Fitting a nanobody to a helical face of a DUF2508 protein

A methionine sits in the middle of a helical surface, with acidic side chains nearby and an arginine farther along the same helix. This is our site, on a DUF2508 family protein from Limosilactobacillus mucosae, and our binder is a nanobody. Every structure and outcome here is a computed prediction, and none has been checked by experiment.

The target sequence: MTKELEHQLRLERSRVDKRADELVAFLDIQREHQTVSDAQLSLAETQFMLLETYYVLINRRIKDLKRKRG

The starting nanobody: QVQLQESGGGLVQAGGSLRLSCAASGSSISKMLVGWYRQAPGKLRELVAAINSYGITNYADSVKGRFTISRDNAKNTVYLQMNSLKAEDTAVYYCNANDLDSKNPEEYWGQGTQVTVSS

Here is the predicted structure of the unmutated complex.
């Protein structure tokens, strides 16, 4: 039950981390030589902050489940 | 690795202003998601404002237009400018930083600084 929830949270964290890494790679390229519109760049930067926030919350949920078992 | 030290809290009259500082030591927080949280007695800790490495900010609705988060990477410091303070802003304010390194994600908290707004 909590073991299954932790497993699902770890899977979701991995998916978010992969998406964030891909977006950082895109943003790094755009920072060196911008090819997309300013609007697209701003939206991608905002998208990255949303991924960061979600990642933080997933980590807090995982830590909460582990603290209760320990 | 990272130690966060808040400063700038205190007692202020309603309508007044304070500027909180969160100075980091140990390692740079320039690539981290940094936020200010607050906790009033008997309440849960809530997010007030956050800023990421690209300078994108997010604010709680209750502070929009009154508070501004900013960062100075050269000083390894994040600020919260609080204007038009209200009694409901009374709380302990905490600095939070998240290193989203996929191998070893780390979350850091400061010890907190008290803000008290008298009416």
């Amino acid at each position: 039950m909590t073991k299954e929830l932790e497993h699902q949270l770890r899977l979701e964290r991995s998916r978010v981390d992969k998406r964030a890494d891909e977006l950082v790679a895109f943003l790094d390229i755009q920072r060196e030589h911008q090819t997309v519109s300013d609007a697209q760049l701003s939206l991608a930067e905002t998208q990255f902050m949303l991924l960061e926030t979600y990642y933080v919350l997933i980590n807090r949920r995982i830590k909460d489940l582990k603290r209760k078992r320990g | 690795q990272v130690q966060l030290q808040e400063s700038g809290g205190g007692l202020v009259q309603a309508g007044g202003s304070l500027r909180l500082s969160c100075a980091a030591s140990g390692s740079s927080i320039s690539k981290m998601l940094v936020g200010w949280y607050r906790q009033a007695p008997g309440k849960l800790r809530e997010l007030v404002a956050a800023i990421n490495s690209y300078g994108i900010t997010n604010y709680a609705d209750s502070v929009k237009g009154r508070f501004t988060i900013s960062r100075d990477n050269a000083k390894n410091t994040v600020y919260l400018q609080m204007n038009s303070l209200k009694a409901e802003d009374t709380a302990v304010y905490y600095c939070n930083a998240n290193d989203l390194d996929s191998k070893n994600p780390e979350e850091y908290w400061g010890q907190g600084t008290q803000v008290t707004v008298s009416s």

Numbering runs sequentially along each chain, with no antibody scheme. At the start, the binder's CDR2 loop gathers around that methionine, target M49, and CDR1 touches target M49 and E52. CDR3 follows the helix from target E52 to R60, which also makes a hydrogen bond with binder framework residue Y37. Each step mutates the running best and is compared with it.

We begin with L100S in CDR3, and the predicted effect is neutral. The binder's leucine rests against target E52 and Y55, while the smaller serine keeps only Y55. The contact with E52 seems dispensable here, but nothing is gained, so we stay with the starting design.

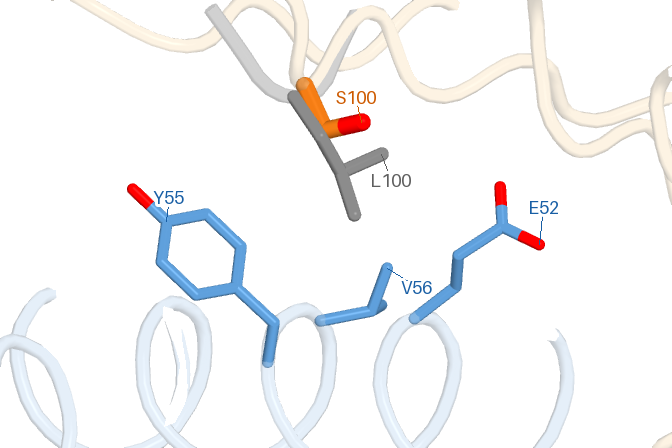
Binder L100S beside target E52, Y55 and V56, with the old side chain gray, the new one orange and target residues blue. Each close-up shows one of several predicted models, with close polar atoms joined by dashes; the text goes by what most predictions agree on, which may be fewer bonds.

T57V, in CDR2, ranks about the same as the running best. Threonine and valine are similar in shape, and both merely graze target M49. Binder L100 picks up a contact with target V56 to no evident benefit, and the mutation is set aside.

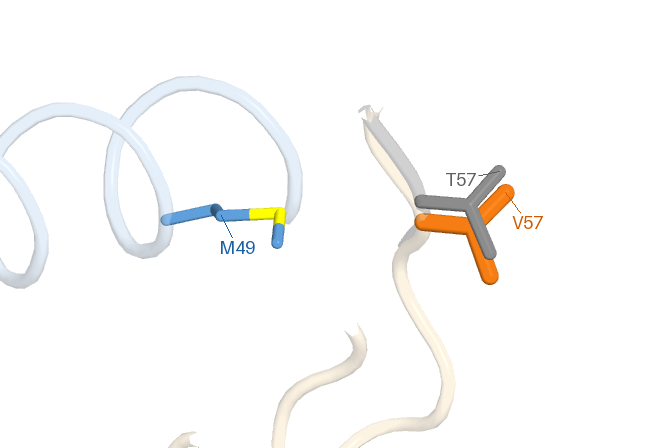
Binder T57V near target M49.

Next is P105I in CDR3, which is predicted to be helpful. The proline lies against target N59, whereas isoleucine settles on target Y55, whose aromatic ring plausibly suits a larger hydrophobic partner. Elsewhere, binder Y54 gains a hydrogen bond to target D28 and binder L100 reaches target V56, so the benefit may be spread out. This becomes the running best.

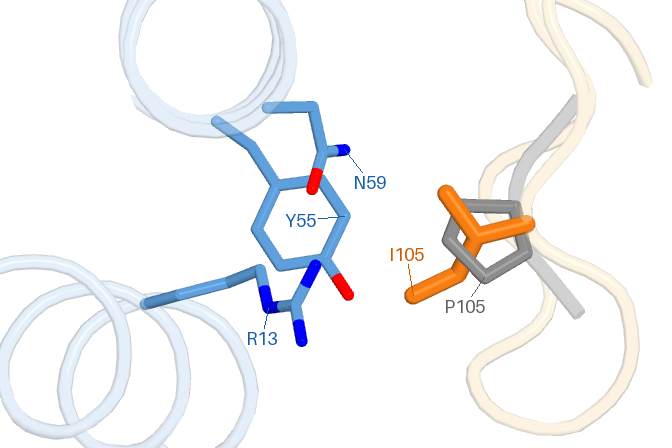
Binder P105I with target R13, Y55 and N59.

L33Y, in CDR1, gives a poorer predicted binder. Leucine touches target E52. Tyrosine spreads across target M49, E52, T53 and V56 and hydrogen-bonds to T53, while binder N96 gains a hydrogen bond to target R60. These contacts don't explain the decline, a reminder that a busier interface need not be a better one. We keep leucine.

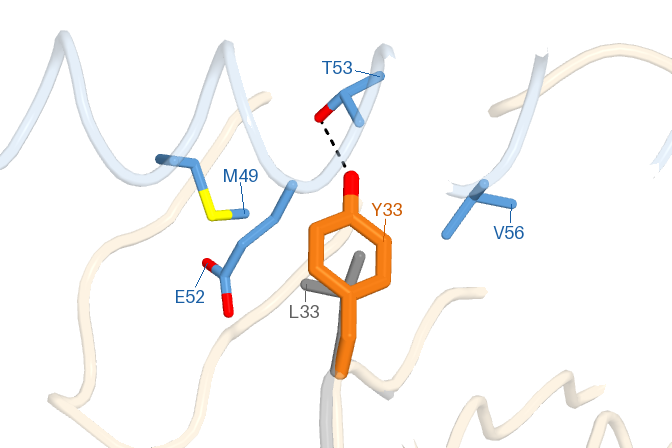
Binder L33Y with target M49, E52, T53 and V56.

T57E/N96D changes CDR2 and CDR3 together and scores far below the running best. Binder D96 turns a glancing contact with target R60 into a salt bridge, while binder E57 loses the light touch on target M49. Binder Y54 gains contact with target E45 but gives up its hydrogen bond to D28, and binder E107 no longer lies against target R60. The added negative charges may disturb existing interactions, though we cannot blame either mutation alone. Both are dropped.

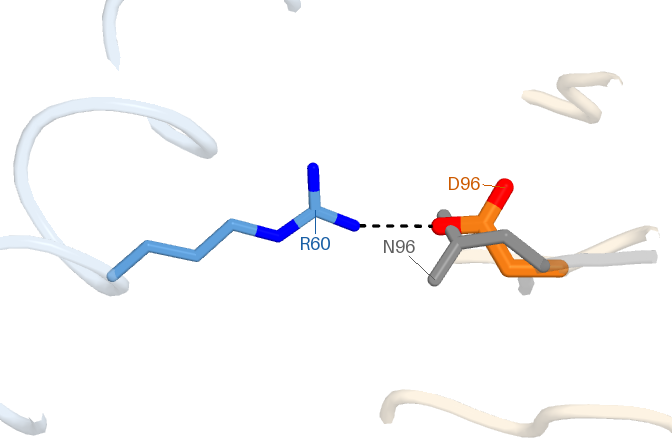
Binder N96D next to target R60.

Y54R/N58E, both in CDR2, ranks better. Binder Y54 lies against target L27, R31 and F48 and hydrogen-bonds to D28. Arginine keeps the L27 and F48 contacts and forms salt bridges with target D28 and E45. That looks like a natural match, with a long stem for the nonpolar residues and a positive tip for the acids. Binder E58 touches target M49 just as asparagine does, binder L33 reaches target T53, and binder N96 hydrogen-bonds to target R60. The gain belongs to the pair, and we carry both forward.

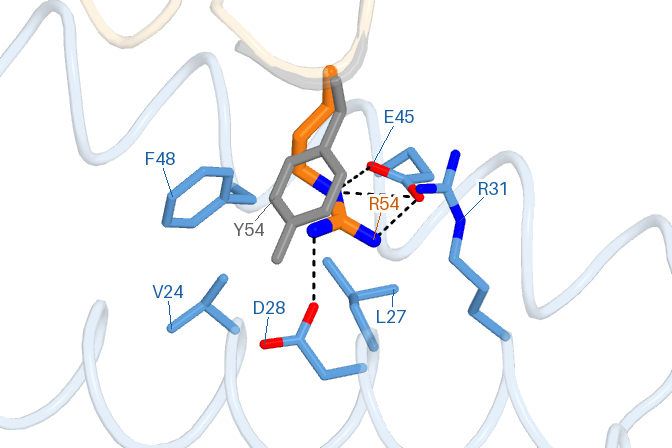
Binder Y54R among target V24, L27, D28, R31, E45 and F48.

For L33E/L100K, in CDR1 and CDR3, the predicted effect is strongly negative. Both binder leucines touch target E52, with L33 also on target T53 and L100 on target Y55 and V56. The variant cannot be placed reliably, so there are no new contacts to read. An acid near target E52, or a charge on the nonpolar patch, could be costly. The leucines stay.

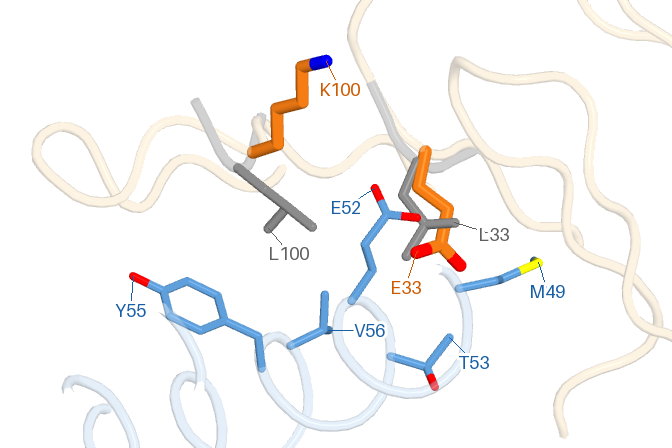
Binder L33E/L100K laid onto the earlier design's pose, with target M49, E52, T53, Y55 and V56.

N96R/I105G, within CDR3, ranks far worse. In the running best, binder N96 hydrogen-bonds to target R60 and binder I105 covers target Y55 and N59. The variant's position is uncertain, but it would presumably set arginine against arginine while removing the side chain that covers Y55. We keep neither mutation.

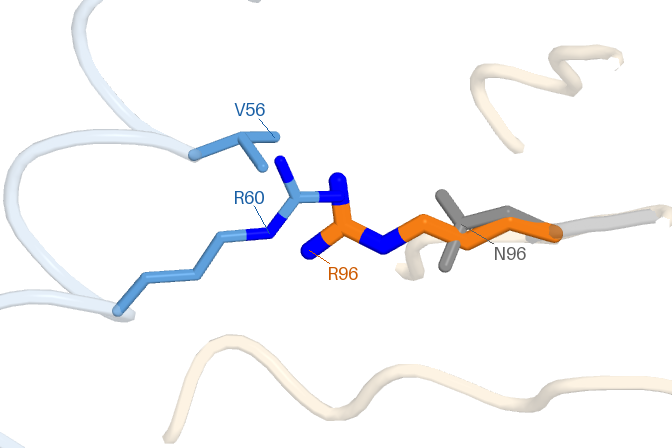
Binder N96R superimposed on the earlier design's pose, with target V56 and R60.

K103R, also in CDR3, is predicted to be harmless but brings no gain. Neither lysine nor arginine makes lasting contact with the target, which probably explains the indifference. The running best is unchanged.

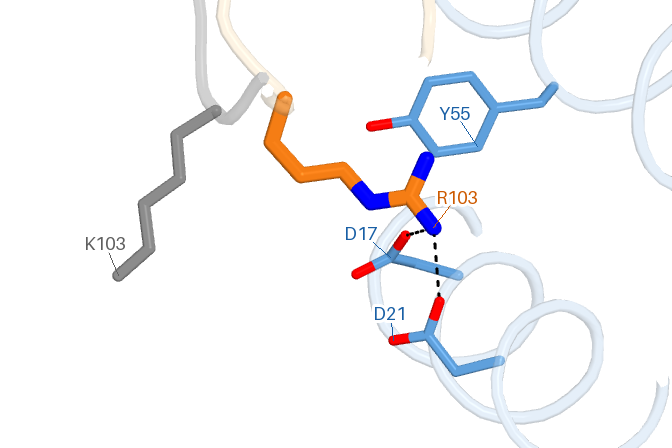
Binder K103R with target D17, D21 and Y55.

I51M/E107V yields a much poorer predicted binder. Binder I51, in CDR2, only brushes target M49, whereas binder E107, in CDR3, forms salt bridges with target R60 and K63. No dependable arrangement emerges for the variant. Valine cannot make those bridges, which is a likely cost, although the new methionine could also unsettle CDR2. The pair is discarded.

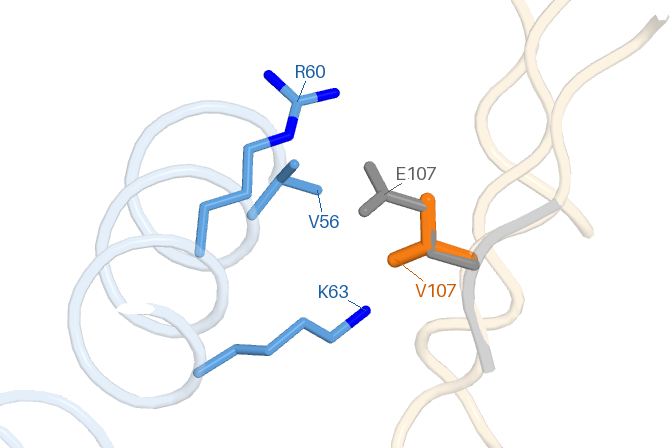
Binder E107V laid onto the earlier design's pose, with target V56, R60 and K63.

R54H/N98S, in CDR2 and CDR3, is predicted to be very harmful. It replaces the binder arginine that links target D28 and E45, and the asparagine that rests on target V56. With no trustworthy placement we can only infer the cause: histidine is shorter and mostly uncharged, and serine may fall short of target V56. We retain the running best.

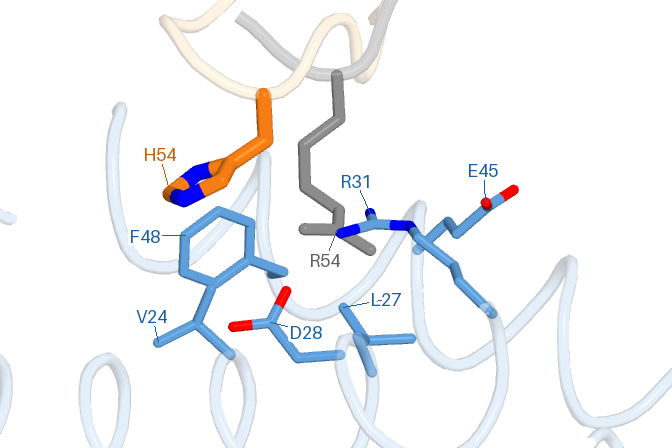
Binder R54H with target V24, L27, D28, R31, E45 and F48.

R54K/L100E, in the same loops, scores far below the running best. Again the complex is too uncertain to read. Lysine keeps the positive charge but lacks the broad tip with which arginine meets target D28 and E45. Glutamate, meanwhile, would put an acid where binder L100 touches target E52, Y55 and V56. Both are dropped, and we do not learn whether lysine alone would serve.

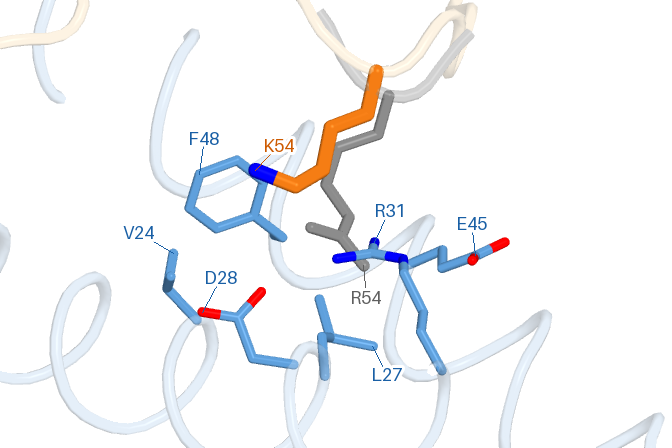
Binder R54K with target V24, L27, D28, R31, E45 and F48.

L33H/A50L, in CDR1 and CDR2, scores about level with the running best. Histidine keeps leucine's contacts with target E52 and T53, adding M49 and a hydrogen bond to T53. Binder L50 rests on target M49 and T53, where alanine hardly reaches M49. The middle of the site accommodates this extra bulk without rewarding it, so we leave the pair behind.

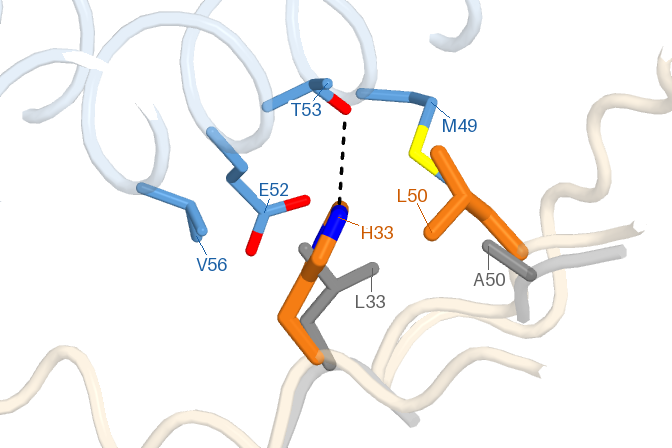
Binder L33H/A50L with target M49, E52, T53 and V56.

With I56V/I105Y, in CDR2 and CDR3, the predicted effect is positive. Binder V56 keeps isoleucine's contacts with target E45 and M49, and binder Y105 keeps those with target Y55 and N59. Binder L33 and L100 actually lose touch with target T53 and V56, respectively. A ring may fit target Y55 more closely, but the contacts neither explain the gain nor assign it to one mutation. Both join the running best.

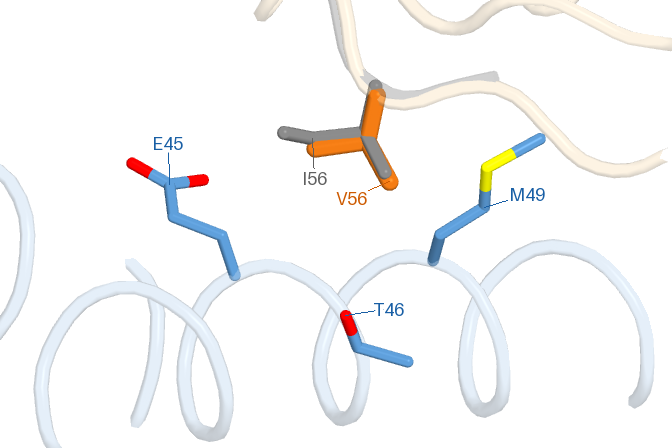
Binder I56V with target E45, T46 and M49.

L33I/R54F, in CDR1 and CDR2, ranks much worse. Isoleucine adds target M49 to the contact with E52, while binder E58 slips off that methionine. Phenylalanine touches target V24, L27, R31, E45 and F48 and removes the positive charge that sits close to target R31, but it forfeits the salt bridges to D28 and E45. This suggests that nonpolar contact does not replace charge pairing here, though isoleucine may share the blame. Neither is kept.

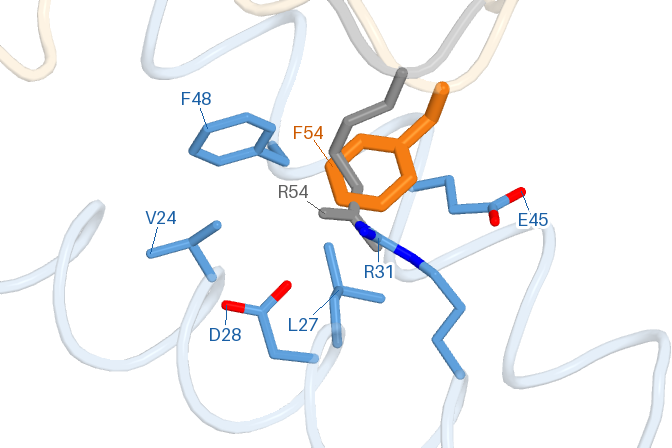
Binder R54F among target V24, L27, D28, R31, E45 and F48.

L33R/N98W, in CDR1 and CDR3, makes a far poorer predicted binder. You might expect arginine to pair with target E52, leucine's partner, but it lies against target T53 and hydrogen-bonds there. Tryptophan keeps asparagine's contact with target V56 and adds N59. Binder E58 shifts from target M49 to a hydrogen bond with T53, binder Y105 reaches target R13, and binder E107 gains a salt bridge to target K63. The bulky pair may distort the fit, but the contacts offer no clear cause. We set it aside.

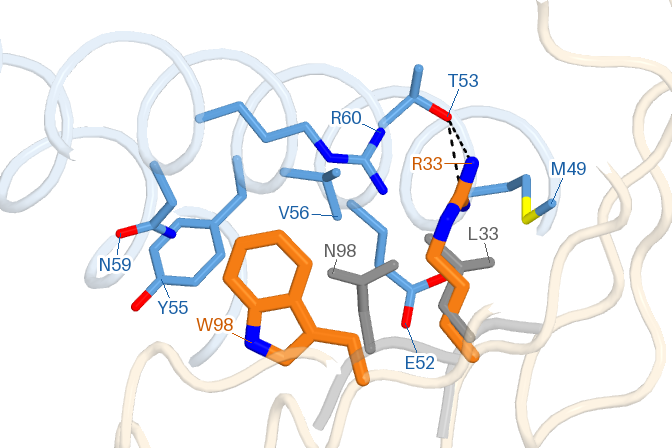
Binder L33R/N98W with target M49, E52, T53, Y55, V56, N59 and R60.

R54Y/Y105A, in CDR2 and CDR3, scores below the running best. The restored binder Y54 still touches target L27, E45 and F48, but without arginine's salt bridges. Alanine keeps target Y55 and loses N59, while binder L33 gains target M49. Either loss could account for the decline, and the running best stands.

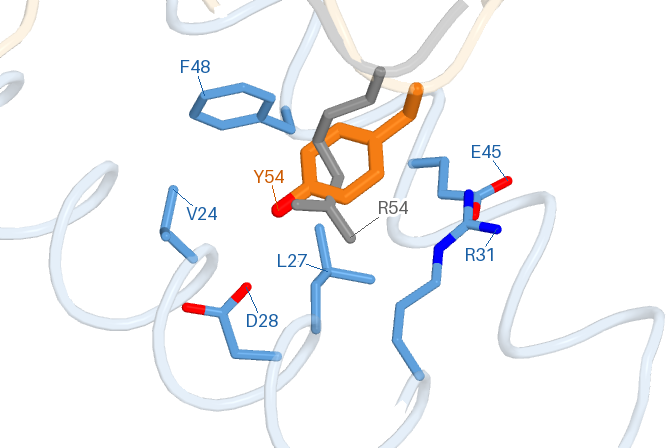
Binder R54Y among target V24, L27, D28, R31, E45 and F48.

The best design overall carries Y54R/I56V/N58E/P105Y. It ranks far better than the starting nanobody, and its interface is predicted with confidence.

Its sequence: QVQLQESGGGLVQAGGSLRLSCAASGSSISKMLVGWYRQAPGKLRELVAAINSRGVTEYADSVKGRFTISRDNAKNTVYLQMNSLKAEDTAVYYCNANDLDSKNYEEYWGQGTQVTVSS

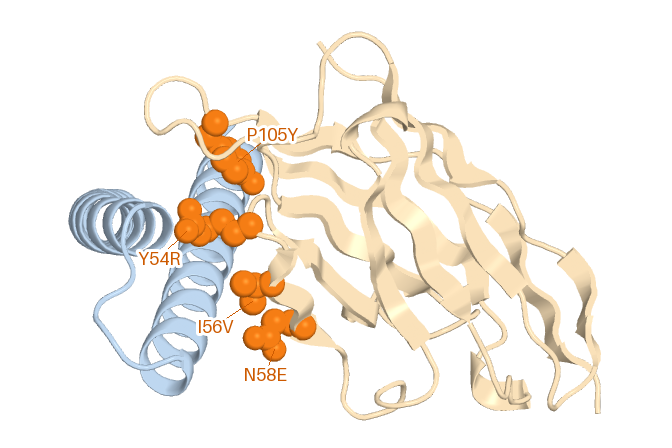
The whole final complex, with the target pale blue, the binder pale orange and the side chains that differ from the start as orange spheres.

So what does this target want? At one end of the site, the predictions favor arginine at binder position 54, lying along target L27 and F48 and pairing with D28 and E45, despite nearby R31. Every design that replaces it ranks worse, although each carries a second mutation. At the other end, they favor a sizeable hydrophobic or aromatic residue at binder position 105 against target Y55 and N59. They also favor keeping the partners of target R60: the acid at binder E107 and the neutral hydrogen-bonding groups of binder Y37 and N96.

In between, the preferred design covers target M49 with binder N52, V56 and E58, meets target E52 with binder L33, L100 and a hydrogen bond from N52, and rests binder N98 on target V56. The predictions argue against tyrosine at binder position 33. Less directly, because the evidence comes from paired mutations, they argue against charges at binder positions 33, 57, 96 and 100, a much larger or smaller residue at 98, and a tiny one at 105. They favor moderate side chains across the middle of this site and matched charges at its ends.